Designing a minibinder against a putative PIN family toxin

A phenylalanine in a loop marks one end of this binding site, beside a stretch of helices that mixes hydrophobic, polar and charged side chains. The target is a putative toxin-antitoxin system toxin component of the PIN family, from the TACK group, and the binder is a helical protein of 69 residues. All structures and outcomes here are computed predictions, not measurements.

Target sequence: MKIVLDTNVLISALIKEGKPRNLLFEILRNHELVISREILEEVVIIANEPKIQKYVEQENIADFLRDLANSGSFVRIRSRFRAVKEDADDDAVLRTAIDGKASFIVSGDSHLLGMRRFRKVRIVTVAEMLRAFENNSI

Starting binder: DEEEREELEAAVRRAIARFELLWVDLAFERYESGGPGDEEDEEEFDRFFDYIDRMLDRLFERLRELERQ

Modelled complex:
Amino acid sequence: MKIVLDTNVLISALIKEGKPRNLLFEILRNHELVISREILEEVVIIANEPKIQKYVEQENIADFLRDLANSGSFVRIRSRFRAVKEDADDDAVLRTAIDGKASFIVSGDSHLLGMRRFRKVRIVTVAEMLRAFENNSI
Amino acid sequence: DEEEREELEAAVRRAIARFELLWVDLAFERYESGGPGDEEDEEEFDRFFDYIDRMLDRLFERLRELERQ
Repeated sequence: MKIVLDTNVLISALIKEGKPRNLLFEILRNHELVISREILEEVVIIANEPKIQKYVEQENIADFLRDLANSGSFVRIRSRFRAVKEDADDDAVLRTAIDGKASFIVSGDSHLLGMRRFRKVRIVTVAEMLRAFENNSI
Repeated sequence: DEEEREELEAAVRRAIARFELLWVDLAFERYESGGPGDEEDEEEFDRFFDYIDRMLDRLFERLRELERQ
């Protein structure tokens, strides 16, 4: 399955053990993480904010980026639609999913989750995605 | 001086972020060039990745030194 993770899910996976990290590693091992330049760039920017730096060593950030790039599936964004006018970062996630032909977006963001679906892409929480994997129905 | 150390530490952290962004750009440039099928391009990309990794390692060491005071 091809899956996009929202930037905040990726940052949560970086900072600490928990469901976001478990989900990321499950996707990298057994599915496809669809990533774009825009998502990775935002991860770098957020990971280097002072409030995040308290929770993560610089070497861990570098290793995290290497893991994503080496095991993920790159996509070049070509789509230009605007679906979330108040949040350009949400549009990058949607464009990544559309251009990468992903089946799911995993997000904690209320704007994206409120959509539940965008075209053929389902928008779910981390918990919902993990539950779907446990059922082997996806 | 604590204030000067904090300013230098911030400068080192900014440099790290810039090299990380360069690393991301290079990773995508490699992907867009068709992947590892061209031996000459792959070697040149590997040299650039190695350079960035070495610079990051030096900056990580500098940051650790500053944190020790």

What does L63F do in the binder's second helix? It is predicted to impair binding severely. Leu63 only grazes the target's Gln58, while phenylalanine rests against it. Added contact does not explain the loss, though the ring may fit poorly within the binder.

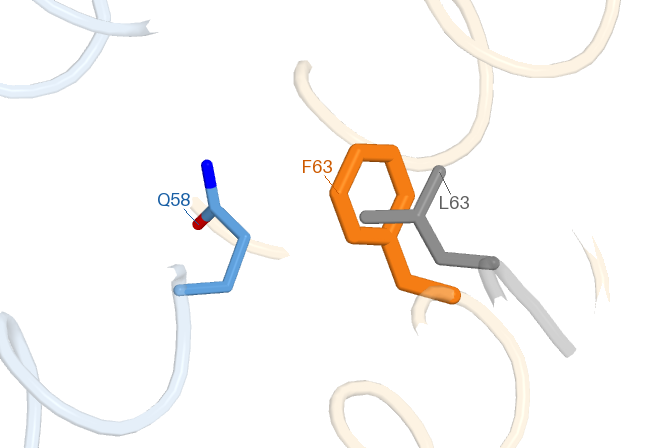
L63F beside the target's Gln58, with the old side chain gray, the new one orange and the target blue. The close-ups each come from a single predicted structure, whose polar contacts are dashed; only those that persist from model to model count as bonds in the text.

How does Y31M fare in the first helix? This variant is expected to be a weaker binder. Tyr31 lies against the target's Phe74 and hydrogen-bonds to its backbone. Methionine keeps the contact but has neither the bond nor a flat ring, which probably suits this surface.

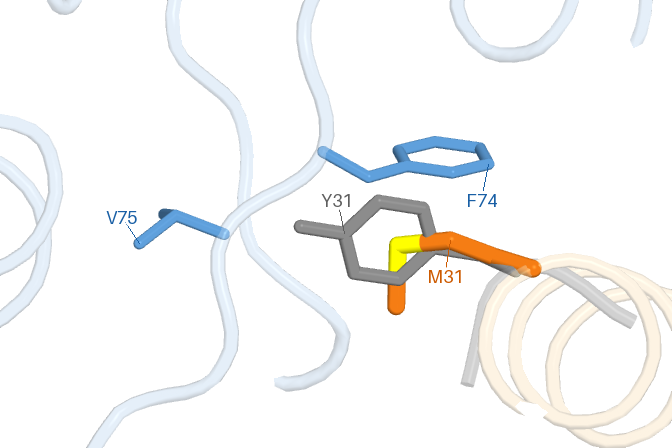
Y31M with the target's Phe74 and Val75.

Does P36A, in the binder's loop, matter? Predicted binding is essentially unchanged. Neither proline nor alanine makes lasting contact with the target.

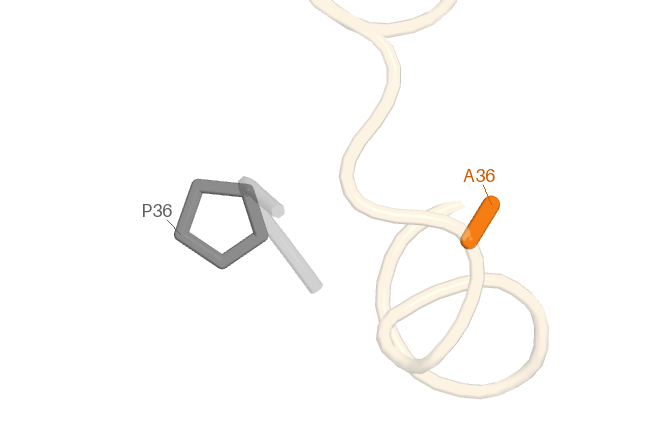
P36A, with the old binder overlaid on the new pose and no target residue near enough to draw.

What comes of F28Y/Y31L? The pair is predicted to impair binding greatly, and the complex cannot be modelled reliably. Before the change, Phe28 nestles among the target's Ser36, Arg37, Leu40 and Phe74, and Tyr31 also meets Phe74. Crowding by the new hydroxyl or loss of the ring at 31 could be responsible.

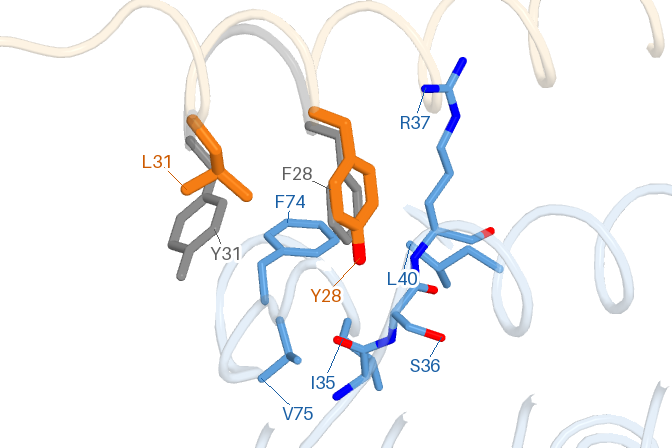
F28Y/Y31L with target residues including Arg37, Leu40 and Phe74.

What about E20Q/Y31W? Together they are predicted to improve binding, and this becomes the best design so far. Gln20 keeps glutamate's contacts with the target's Val44 and Leu65 and its hydrogen bond to Asn48, and adds a bond to Gln58, plausibly because an amide can donate as well as accept. Trp31 gives up the backbone bond but spreads across the target's Phe74, Val75 and Arg76. Either substitution, or both, could supply the gain.

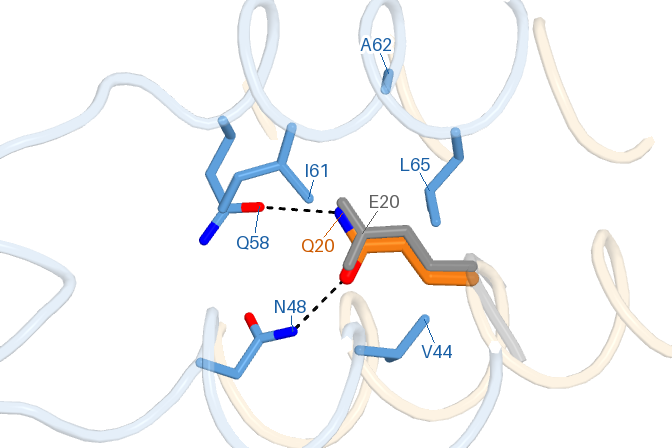
E20Q with target residues including Val44, Asn48 and Gln58.

With that pair carried forward, what does F28D do? A much weaker binder is expected. Aspartate still touches the target's Arg37 and Phe74 and forms salt bridges with Arg37 and Arg76, while the binder's Trp31 loses contact with Val75. Charge pairing apparently cannot replace a large hydrophobic ring here.

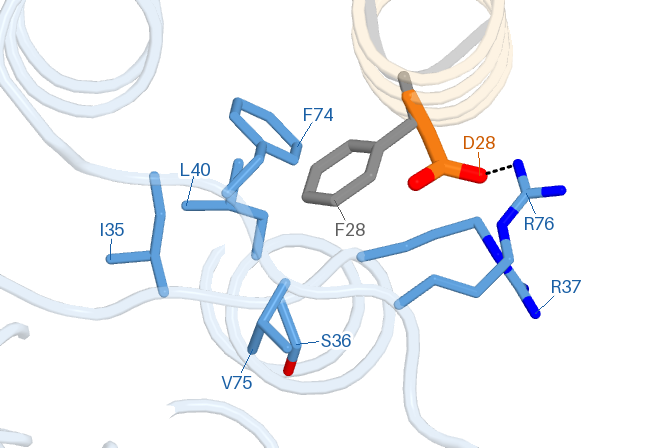
F28D with target residues including Arg37, Phe74 and Arg76.

How does A27D/R64N turn out? It is predicted to impair binding sharply, leaving no trustworthy model of the complex. Ala27 sits just within reach of the target's Phe74, and Arg64 forms a salt bridge with its Glu59. A charge near that ring may be costly, as may losing the bridge, but this round cannot separate them.

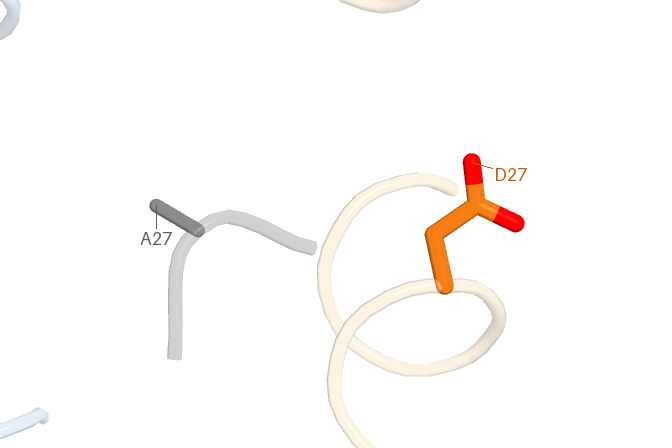
A27D, with the variant overlaid on the earlier design's pose and no target residue near enough to draw.

And F28Q? Glutamine is predicted to impair binding, though less than aspartate. It keeps contact with the target's Phe74 but lets go of Arg37, and the binder's Trp31 shifts from the target's Val75 toward Ser73. Both polar replacements suggest that position 28 needs a hydrophobic surface.

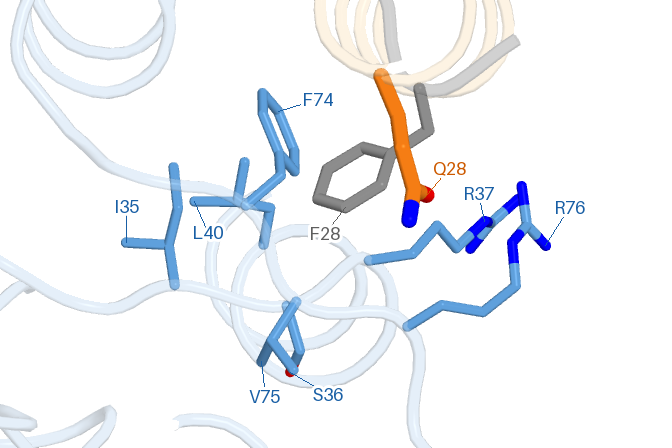
F28Q with target residues including Arg37, Leu40 and Phe74.

What happens with I16E/Q20R? The variant is expected to be a far weaker binder, and its placement is uncertain. Ile16 had leaned on the target's Gln58, and Gln20 had bonded to Asn48 and Gln58. Both are now charged, which may be unfavorable in a partly hydrophobic patch.

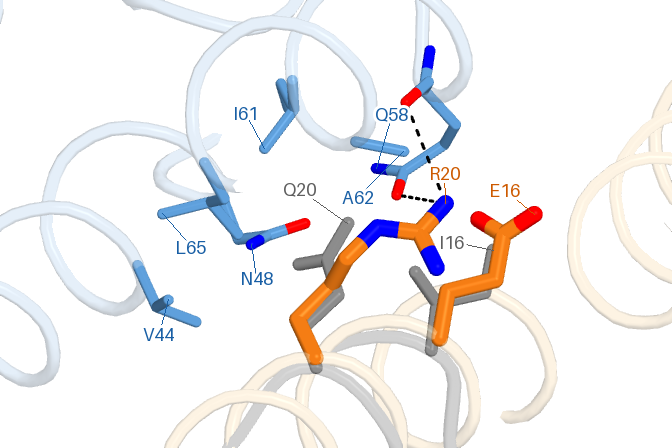
I16E/Q20R with target residues including Asn48, Gln58 and Leu65.

Where does Q20R/F60L lead? It is predicted to impair binding heavily. Arg20 reaches the target's Ile61 and Ala62 and bonds to the side chain and backbone of Gln58, but loses the bond to Asn48. Leu60 keeps phenylalanine's contact with the target's Gln58 but not Glu59. Arginine is common to this round and the previous one, which makes it suspect, but it is never tested alone.

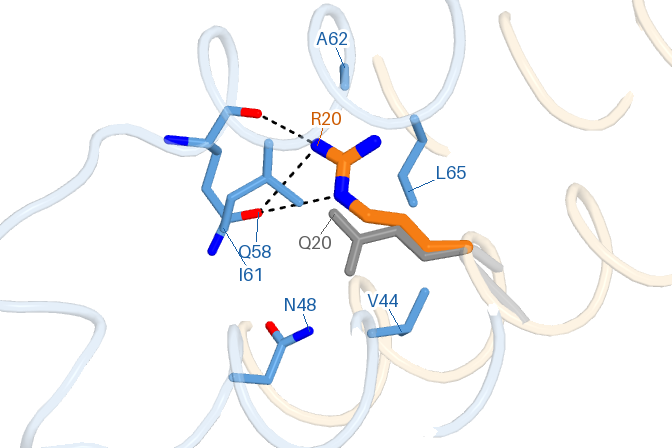
Q20R with target residues including Gln58, Ile61 and Ala62.

What is the effect of A17K? It is predicted to improve binding, and joins the best design so far. Alanine touches only the target's Asn48, whereas lysine also reaches Ile45. No salt bridge appears, so the benefit probably comes from its long hydrocarbon stem covering the isoleucine.

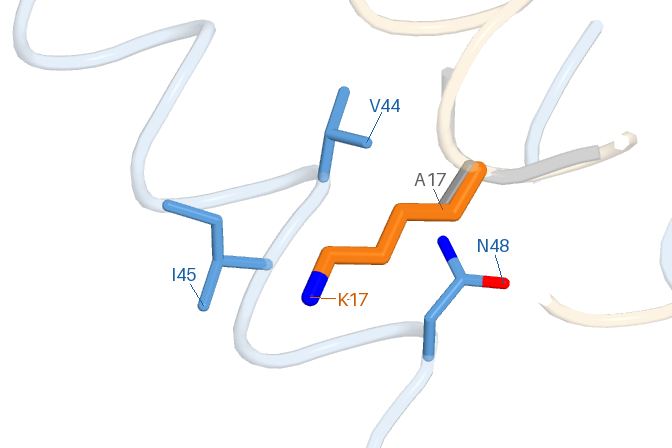
A17K with the target's Val44, Ile45 and Asn48.

Does reversing a charge with D25R make a difference? Predicted binding stays about level, and the substitution is not kept. Asp25 pairs with the target's Arg37 but lies near its like-charged Glu41. Arginine gives up the salt bridge and sits near a like charge in Arg37 instead, so mixed surroundings may leave neither sign an advantage.

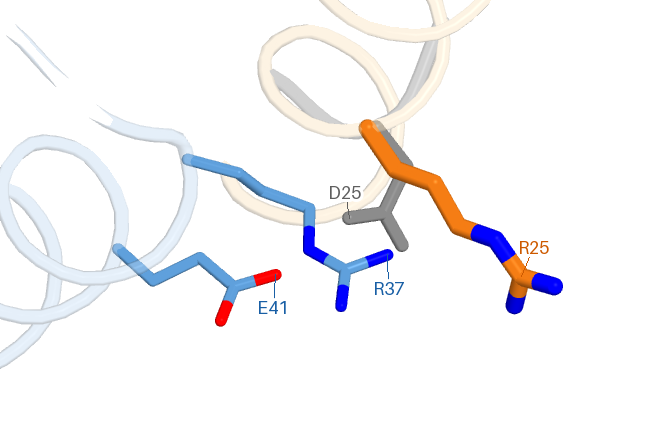
D25R with the target's Arg37 and Glu41.

How does the design respond to R13S? It is expected to be a much weaker binder. Arg13 hydrogen-bonds to the target's Gln53, while serine makes no persistent contact. It is probably too short to hold this end of the interface.

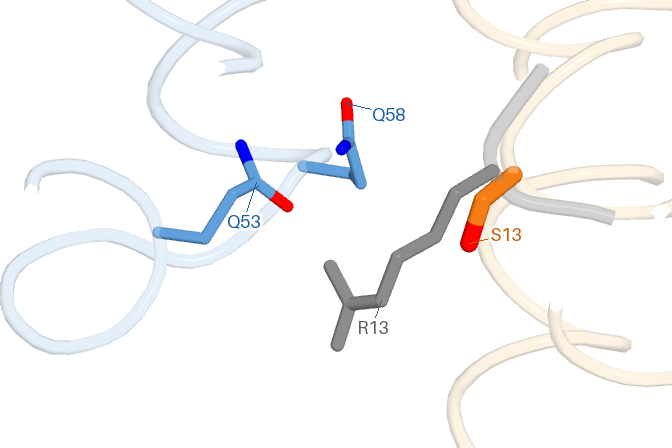
R13S with the target's Gln53 and Gln58.

What does R64K change? There is no appreciable shift in predicted binding, and arginine stays. Lysine, also long and positive, preserves the salt bridge with the target's Glu59.

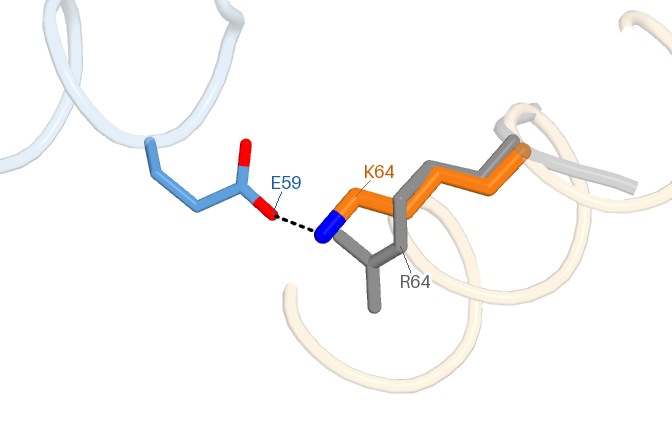
R64K with the target's Glu59.

What about lengthening a side chain with D25E? Binding is predicted to remain much the same, so aspartate is retained. Glutamate likewise pairs with the target's Arg37 and sits near Glu41.

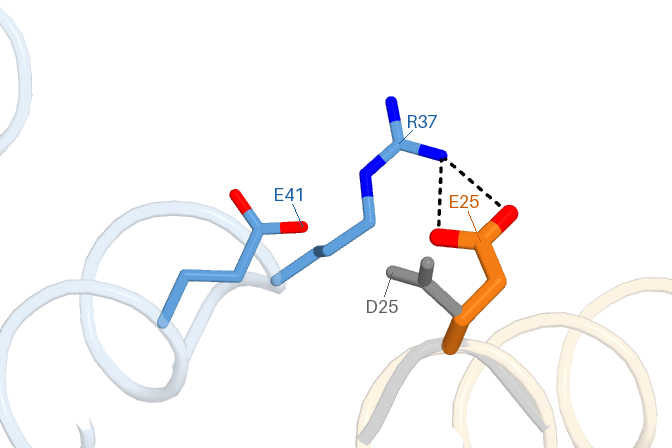
D25E with the target's Arg37 and Glu41.

How does A27T/M55Q compare? It is expected to bind about as well, and is not adopted. Thr27 settles against the target's Phe74, which alanine only brushes, and position 55 stays clear of the target. The binder's Phe28 trades contact with Arg76 for Ser36 and Leu40, and its Glu32 gains a salt bridge to Arg37, without net benefit.

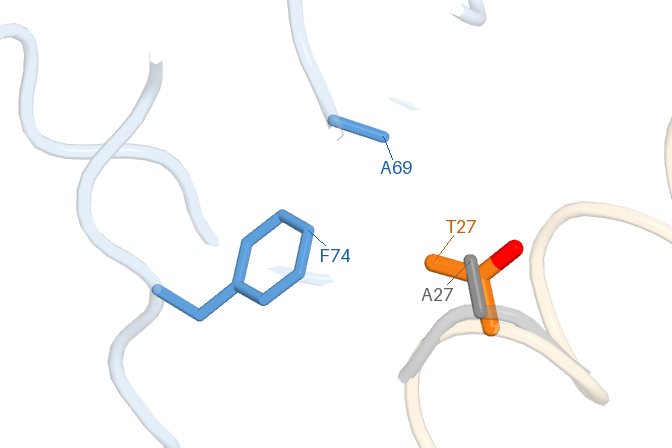
A27T with the target's Ala69 and Phe74.

What does Q20Y bring? Predicted binding hardly moves, and glutamine remains. Tyrosine extends over the target's Ile61, Ala62 and Leu65 and bonds to the side chain and backbone of Gln58, but loses the hydrogen bond to Asn48. These changes may cancel out, and the result argues against bulk alone being the trouble with arginine here.

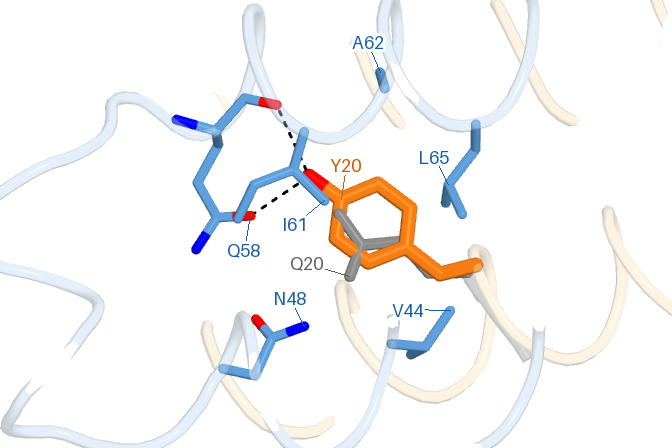
Q20Y with target residues including Asn48, Gln58 and Leu65.

And R64Y? The prediction is again about even, so arginine is kept. Tyrosine replaces the salt bridge with a hydrogen bond and close contact to the target's Glu59, while the binder's Phe60 loses touch with Ala62. A positive charge at 64 thus seems dispensable.

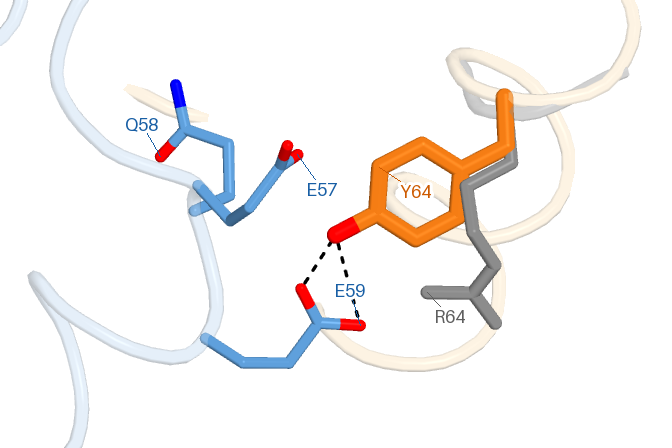
R64Y with the target's Glu57, Gln58 and Glu59.

The best design overall carries A17K/E20Q/Y31W. It is expected to be a far stronger binder than the starting design, and its interface is modelled with confidence.

Final binder: DEEEREELEAAVRRAIKRFQLLWVDLAFERWESGGPGDEEDEEEFDRFFDYIDRMLDRLFERLRELERQ

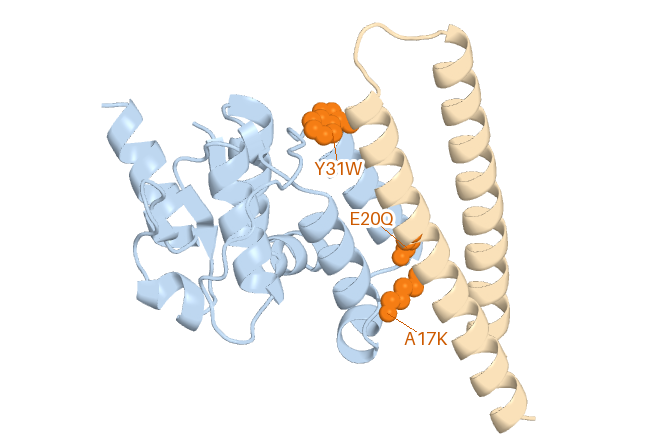
The final complex, with the target pale blue, the binder pale orange and the side chains that differ from the start as orange spheres.

The predictions favor a binder that lays aromatic rings against the target's Phe74 loop: phenylalanine at 28 and a large ring at 31, where the best design has tryptophan. Farther along the first helix, they favor arginine at 13 to reach the target's Gln53, lysine at 17 to cover Ile45, and a neutral hydrogen-bonding side chain at 20, glutamine or tyrosine, facing Asn48 and Gln58. The binder's Leu21, Trp23 and Val24 provide hydrophobic contact in between, and its Glu32 and Asp53 pair with the target's Arg76 and Arg66, though none of these is tested. Positions 25, 36 and 64 tolerate the single substitutions tried.

The predictions argue against aspartate or glutamine at 28, methionine at 31, serine at 13 and phenylalanine at 63. Charges at 16, 20 and 27, tyrosine at 28 and leucine at 60 also merit caution, although those substitutions are seen only in pairs. Extra contacts or salt bridges do not by themselves promise stronger predicted binding.